The target was a DUF6265 domain-containing protein from Christiangramia, possibly a single domain of it. Its binding site lay across several strands and the loops beside them.

Target sequence: MKLSIILIITLLFSFNNKYQEPHLNQLQQTENFDWLIGEWLRTNGKKESITTEIWEKASGNLYLGTGLTKKNNEIVFKENLRLLKKGSNWIYEVTGVNADATNFVIQSFSENSFIATNPDNPFPKKIEYVYKDEKLVAVISDEDKKIVFEFKRD

Starting design, an 84-residue helical minibinder: EELTPSQVRNAIHNAKFLLLNMPDDDEPRIEAVLARLAGLDPASEEFDRVVERHSDLISRTFITAALRVLRHPEHRAAFLEVMR

This is the structural model for those sequences.
Amino acid sequence: MKLSIILIITLLFSFNNKYQEPHLNQLQQTENFDWLIGEWLRTNGKKESITTEIWEKASGNLYLGTGLTKKNNEIVFKENLRLLKKGSNWIYEVTGVNADATNFVIQSFSENSFIATNPDNPFPKKIEYVYKDEKLVAVISDEDKKIVFEFKRD
Amino acid sequence: EELTPSQVRNAIHNAKFLLLNMPDDDEPRIEAVLARLAGLDPASEEFDRVVERHSDLISRTFITAALRVLRHPEHRAAFLEVMR
Repeated sequence: MKLSIILIITLLFSFNNKYQEPHLNQLQQTENFDWLIGEWLRTNGKKESITTEIWEKASGNLYLGTGLTKKNNEIVFKENLRLLKKGSNWIYEVTGVNADATNFVIQSFSENSFIATNPDNPFPKKIEYVYKDEKLVAVISDEDKKIVFEFKRD
Repeated sequence: EELTPSQVRNAIHNAKFLLLNMPDDDEPRIEAVLARLAGLDPASEEFDRVVERHSDLISRTFITAALRVLRHPEHRAAFLEVMR
């Protein structure tokens, strides 16, 4: 009886180890936001406006972005953007030209997406980026409304 | 008094962002509301009546942060300058 119990425990332990390889899942979840790098032209903007977003990688822990809207070939709106790792969390930081930084904590991400939130911000409270089929979609929202930015590579 | 300088700057920035990105039908309507409120004493009953009359539009466009700035005598001039 004791020998049989030991054999059963050994087999069950091997099955659990085989089905649970957490180090592979950790490596996939720690991959970067490199899909965001480049120059992006908004395709669903207002007729008189040209909106672009440009991202570059400064380090493994920092991406720098710029959002611009032009009307009549003049910049009418600008934001400086950062994705930065602070401790174990990634932060999406938005800084307006005459404004201070607003931080959104990244709640989840994948190989081609992220979701960032700030429930204390009046609007948006949620920012979501998804890259698919050579297109980038950013959705900003709260409980009641959303704004969709559809981009192609420039 | 309840707004820090940082909150004022951010509210103004966000108001401009929303005006540039709101639906075409809402944009001229909310611009007209903001222009009306800019001409009113923020302590007046008429200011409050205009806000109440347009409450559905304001909540849909998220102009509440801009209203907090427009209600402050010390901050409304900075808002109006940015919106010019």

Nothing here was measured: the structures were predicted, and every binding outcome was inferred from them.

Helix 1 of the binder supplied most of the starting interface. Its Ser6, Arg9 and Asn10 made polar contacts with target Asp100, while its His13 and Asn21 hydrogen-bonded to target Glu79 and Arg42, respectively. Binder Phe17, Leu18 and Leu20 covered a hydrophobic surface formed by target Val76, Phe77, Phe123, Ile140 and Phe149. From helix 2, binder Asp24 and Glu27 formed salt bridges with target Lys46. This design was the first baseline, the running best on which changes were made and against which they were compared.

Changing binder Asn10 to His and Asn14 to His, both in helix 1, gave a design that ranked lower. Asn10 had hydrogen-bonded to the backbone of target Asp100, whereas His10 only grazed target Ala99, Asp100 and Thr102. Position 14 stayed in marginal contact with target Phe123, and binder His13 lost its packing against target Ala99. The missing hydrogen bond was a plausible cause, though the two changes were not separated.

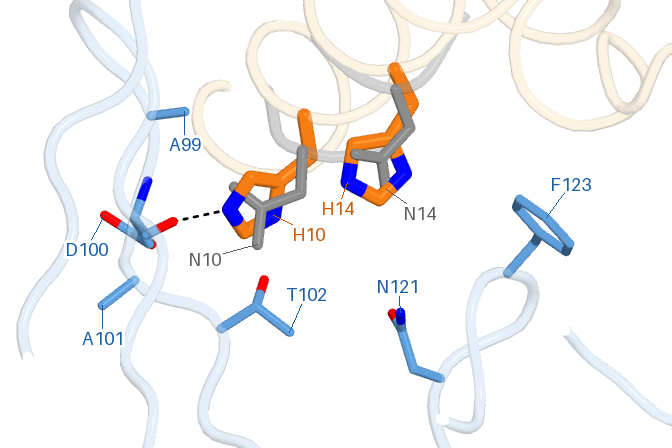
Binder Asn10 to His and Asn14 to His near target Asp100, Thr102 and Phe123, with old side chains in gray, new ones in orange and target residues in blue. These views use one predicted model apiece and draw its polar contacts as dashes; only those that persist from model to model count as bonds in the text.

With binder Met22 to Val in the loop after helix 1 and Leu37 to Met in helix 2, predicted binding was weaker. Position 22 kept its backbone hydrogen bond to target Lys46, and position 37 had no lasting target contact in either form. Binder Leu19 and Asp24 gained contacts with that lysine, while binder Phe62 came off target Phe123. These mixed shifts left the cause unclear.

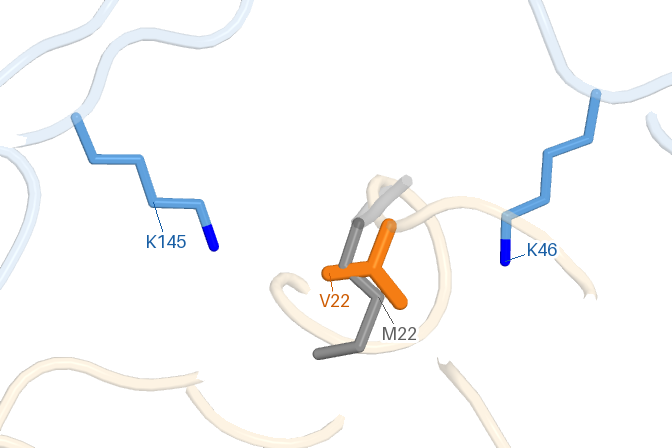
Binder Met22 to Val, with target Lys46 and Lys145.

Binder Met22 to Val alone ranked about level with the baseline and was not kept. The hydrogen bond to target Lys46 persisted, as might be expected of a bond made by the backbone. This suggested that the preceding loss came from Leu37 to Met or from the combination.

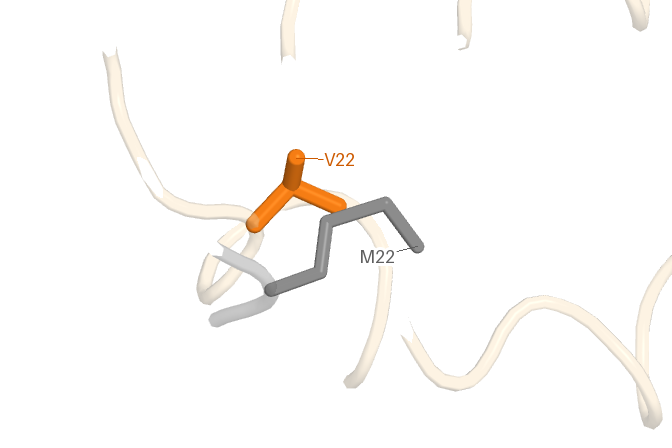
Binder Met22 to Val, with no target residue near enough to be drawn.

Binder Asn10 to Met and Glu27 to Trp were together predicted to destabilize the complex. Methionine gave up the hydrogen bond to the backbone of target Asp100, and tryptophan removed a helix 2 salt bridge to target Lys46 without finding another partner. The binder shifted, its Ser6 leaving target Asp100 and both its Ser6 and Arg9 bonding to target Asn98. Either lost polar contact could have helped hold the original placement.

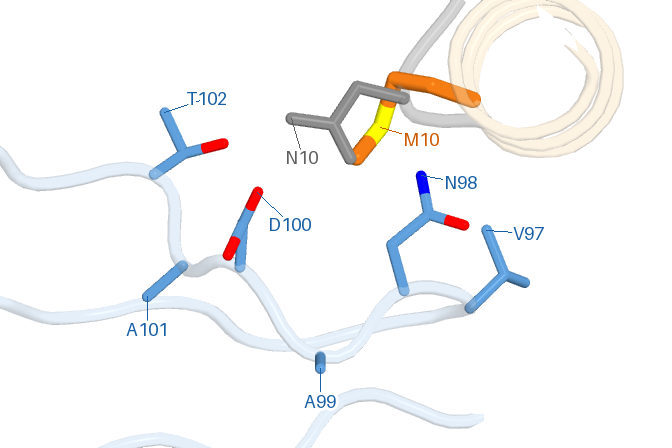
Binder Asn10 to Met beside the target stretch from Val97 to Thr102.

The design with binder Arg29 to Ala in helix 2 and Ile63 to Ser in a loop ranked far higher and became the baseline. Position 29 made no consistent target contact before or after, and Ser63 only brushed target Pro122, which isoleucine had not engaged. Elsewhere, binder Asn14 gained a hydrogen bond to the backbone of target Phe123, and binder Leu18 settled against target Lys145. Binder Phe62 traded its packing on those two residues for a backbone hydrogen bond to Lys145. The benefit therefore seemed indirect, perhaps a resettling of the loop, and could not be assigned to either change.

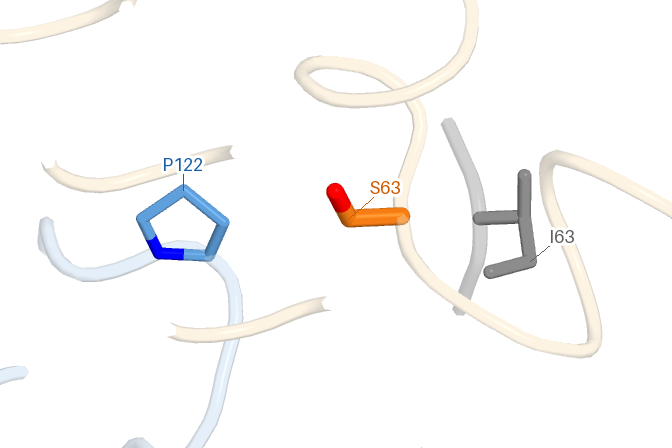
Binder Ile63 to Ser beside target Pro122.

Binder Arg9 to Asn and Lys16 to Glu, both in helix 1, weakened predicted binding. The shorter, neutral asparagine lost the salt bridge to target Asp100. Lys16 had lain against target Phe77, an aromatic surface suited to its long carbon chain, but glutamate only skimmed target Val76. Binder Asn10 and His13 also lost their hydrogen bonds to target Asp100 and Glu79, suggesting that the pair loosened this stretch of helix.

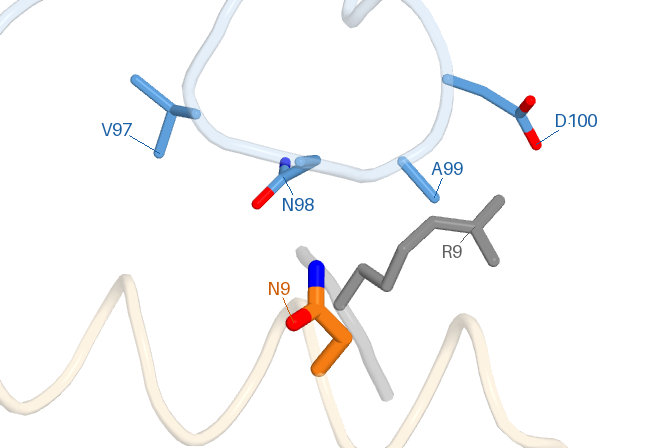
Binder Arg9 to Asn, with target Val97, Asn98, Ala99 and Asp100.

Changing binder Ala38 to Arg left the ranking essentially unchanged, and the baseline stood. Neither side chain at this helix 2 position held a contact with the target, which probably explained why the added bulk and charge were tolerated.

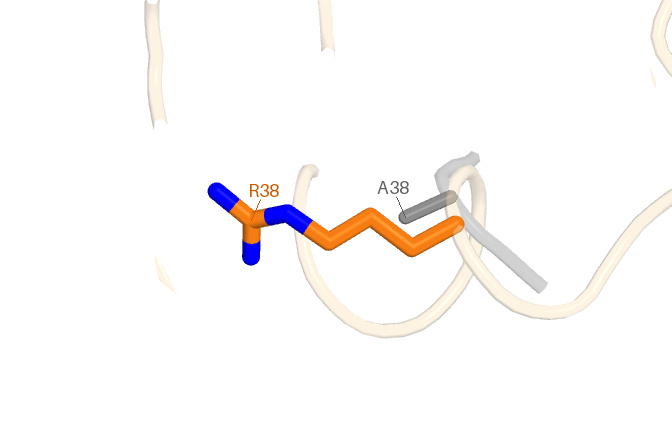
Binder Ala38 to Arg, with no target residue within drawing range.

For binder Phe62 to Gln, predicted binding was much weaker. Glutamine rested against target Lys145, but the loop's backbone hydrogen bond to that residue disappeared, as did its packing with binder Leu18. A new backbone bond from binder Leu19 to target Lys46 evidently did not compensate. The hydrophobic phenylalanine may have held the loop in a shape that polar glutamine could not support.

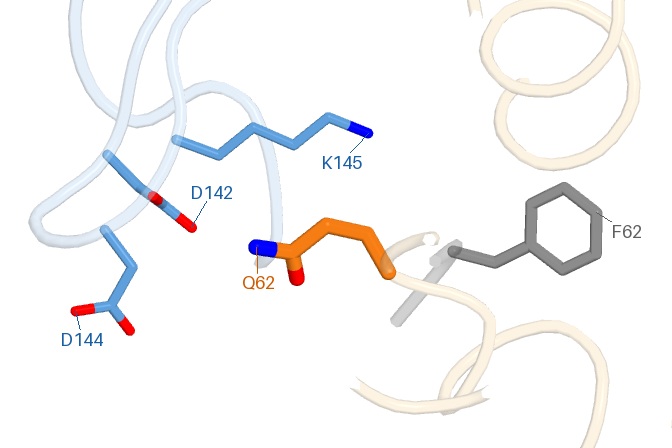
Binder Phe62 to Gln near target Asp142, Asp144 and Lys145.

Binder Arg9 to Glu combined with Met22 to Gln ranked far lower. Glu9 still lay against target Asn98, but the salt bridge to target Asp100 was gone, and a negative charge now sat near that aspartate. Gln22 lost the backbone hydrogen bond to target Lys46, and binder His13 slipped off target Ala99. Charge repulsion may have added to the cost of losing arginine, although the share due to position 22 was unknown.

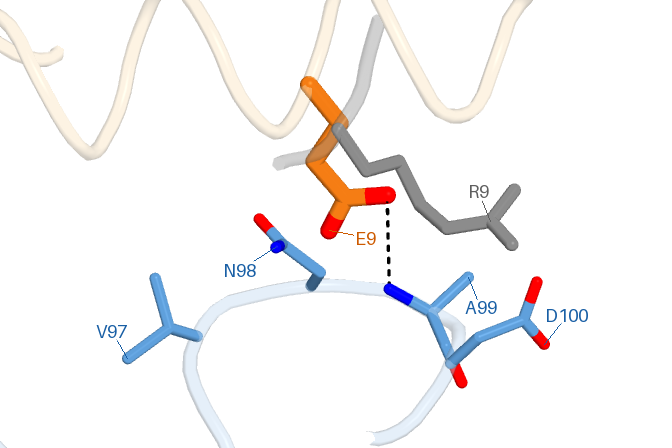
Binder Arg9 to Glu beside the target loop from Val97 to Asp100.

Pairing binder Met22 to Val with Glu31 to Lys was predicted to stabilize the complex, and both changes were carried forward. Val22 preserved the backbone bond to target Lys46, while position 31 in helix 2 had no regular target partner with either charge. Binder Ser59 gained a backbone hydrogen bond to target Lys145, and binder Ser63 and Ala65 closed onto target Pro122. Packing was lost between binder Leu18 and target Lys145, and between binder Asn21 and target Phe149. Since valine alone had been neutral on an earlier baseline, Lys31 or the combination may have acted indirectly.

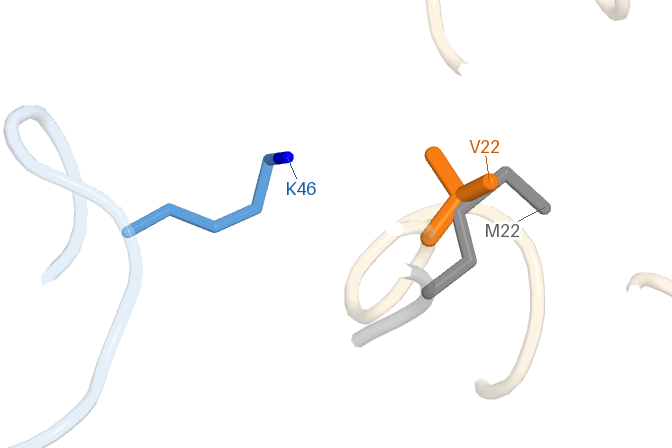
Binder Met22 to Val next to target Lys46.

Binder Phe17 to Met, in helix 1, ranked higher and gave the new baseline. Phenylalanine had contacted target Phe77, Ile140 and Phe149; methionine kept the first two and reached target Phe123 in place of Phe149. Binder Asn10 added a hydrogen bond to target Thr102 and binder Leu18 returned to target Lys145, although binder Ser59 and Ser63 lost their recent gains. A flexible hydrophobic chain apparently fitted this aromatic patch better than a rigid ring.

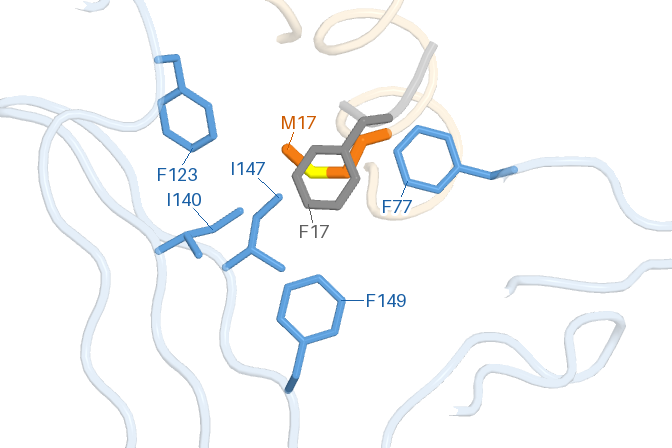
Binder Phe17 to Met among target Phe77, Phe123, Ile140, Ile147 and Phe149.

With binder His13 to Asn and Asn21 to Ile, the design ranked far lower. In the baseline, His13 had hydrogen-bonded to target Glu79 while nestling against target Phe77, Gly96 and Ala99. Asn21 had bonded to target Arg42, which an isoleucine side chain cannot do. The altered binder could not be placed reliably, so its new contacts were unknown. One or both of these helix 1 residues probably served as an anchor.

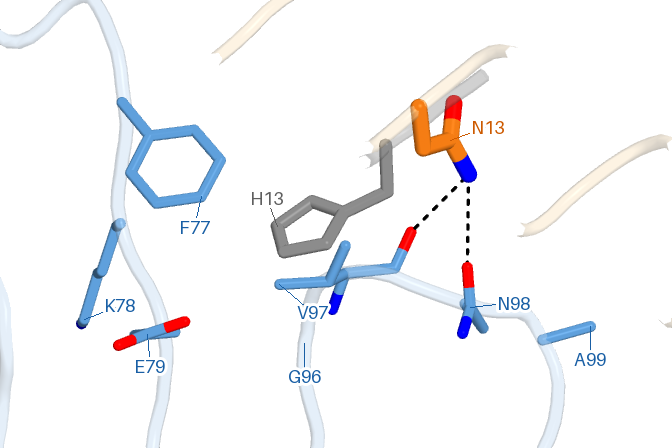
Binder His13 to Asn, with target Phe77, Glu79, Gly96 and Ala99.

Predicted binding was about the same after binder Val22 to Ala, so valine stayed. Alanine maintained the backbone bond to target Lys46, though binder Asn10 lost its bond to target Thr102. Side-chain size seemed to matter little at this loop position among the nonpolar residues tried.

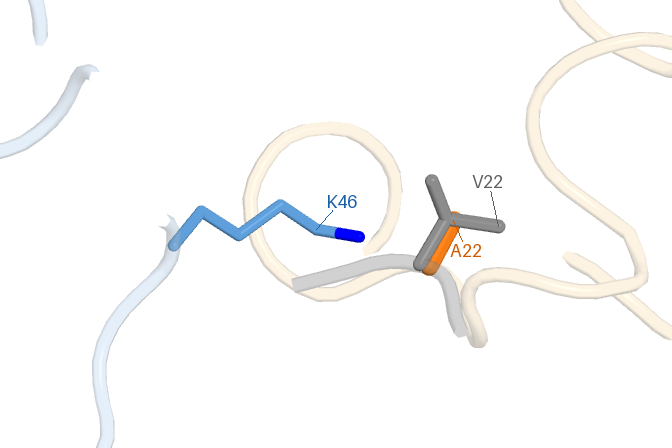
Binder Val22 to Ala next to target Lys46.

Binder Asp25 to Glu made no appreciable difference to the ranking and was not adopted. This helix 2 change preserved the charge, and neither residue engaged the target consistently. The bond from binder Asn10 to target Thr102 again vanished, suggesting that it contributed little.

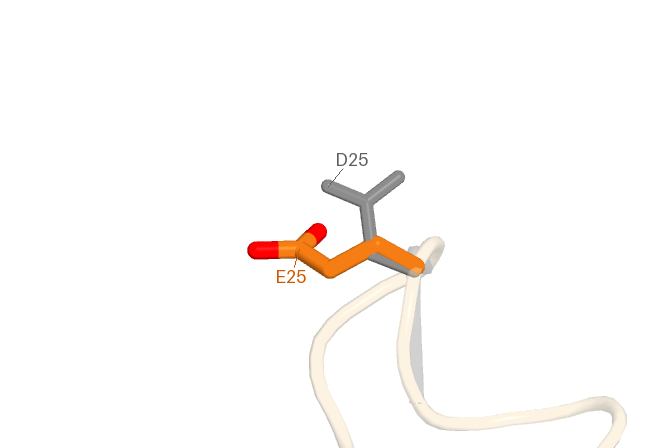
Binder Asp25 to Glu, with no target residue close enough to appear.

Changing binder Leu20 to Ala was predicted to destabilize the complex. From helix 1, leucine had covered target Thr69, Val76 and Phe77, whereas alanine made only a glancing contact with target Lys46. Binder Lys16 gained a hydrogen bond to the backbone of target Val76, and binder Leu18 left target Lys145. A methyl group was probably too small to cover this part of the strands.

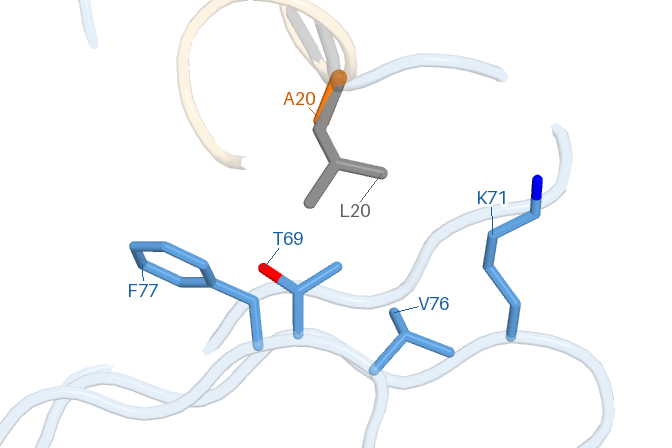
Binder Leu20 to Ala, with target Thr69, Lys71, Val76 and Phe77.

The design carrying binder Thr61 to Trp in helix 3 and Phe62 to Ile in the adjoining loop ranked on a par with the baseline, which was retained. Position 61 remained at the fringe of target Lys145. Ile62 lost the backbone bond to that lysine, but binder Ser59 gained one, and binder Asn10 let go of target Thr102. The replacement bond, or isoleucine's hydrophobic character, may explain why this pair was tolerated when glutamine had not been.

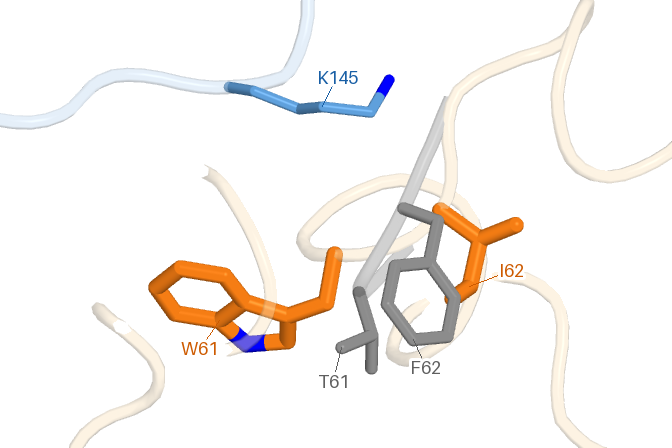
Binder Thr61 to Trp and Phe62 to Ile near target Lys145.

Binder Ser6 to Thr and Asn14 to Gln left predicted binding roughly unchanged, and neither was kept. Threonine retained the hydrogen bond to target Asp100 and added packing against it. The longer glutamine exchanged the bond to the backbone of target Phe123 for one to target Asn121, while leaning on Phe123. These conservative helix 1 changes appeared to offer comparable contacts.

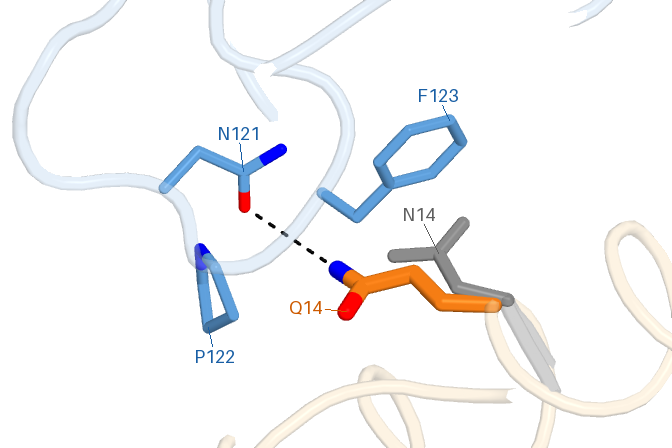
Binder Asn14 to Gln, with target Asn121, Pro122 and Phe123.

The best design overall carried Phe17 to Met, Met22 to Val, Arg29 to Ala, Glu31 to Lys and Ile63 to Ser. It ranked far higher than the start, and its interface was predicted with confidence.

Final sequence: EELTPSQVRNAIHNAKMLLLNVPDDDEPAIKAVLARLAGLDPASEEFDRVVERHSDLISRTFSTAALRVLRHPEHRAAFLEVMR

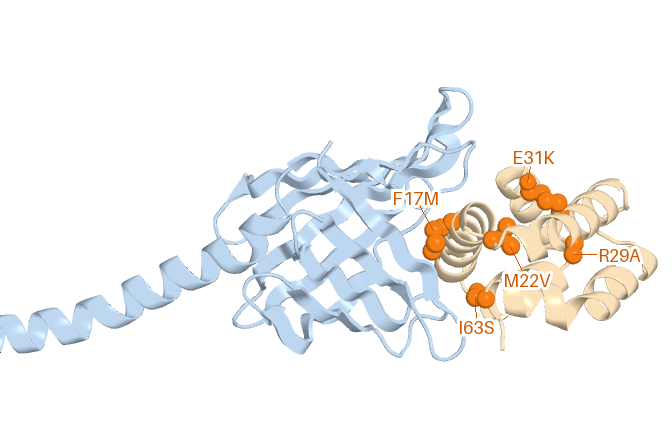
The whole final complex, with the target in pale blue, the binder in pale orange and the side chains that differ from the start as orange spheres.

Against this target, the predictions favored a helix with a hydrophobic patch flanked by polar contacts. In that patch, binder position 17 did better with methionine than phenylalanine against target Phe77, Phe123 and Ile140, and position 20 called for leucine's bulk over target Thr69, Val76 and Phe77. Around target Asp100, the favored binder had a small hydroxyl residue at 6, arginine at 9 and asparagine at 10. It also kept His13 for target Glu79, Lys16 for target Phe77, Asn21 for target Arg42, an amide at 14 near target Phe123, and acids at 24 and 27 for target Lys46. The evidence for these polar positions came from paired changes or, for Asp24, contacts alone.

At the edges, the predictions favored a nonpolar binder residue at 22 with its backbone bonded to target Lys46, and a hydrophobic residue at 62 with a nearby backbone bond to target Lys145. Binder Ala29 with Ser63, and Lys31 with Val22, helped as pairs despite little direct side-chain contact. The changes to avoid were shrinking Leu20 to alanine, placing glutamine at 62, and combinations that removed the binder's polar partners for target Asp100, Glu79 or Arg42.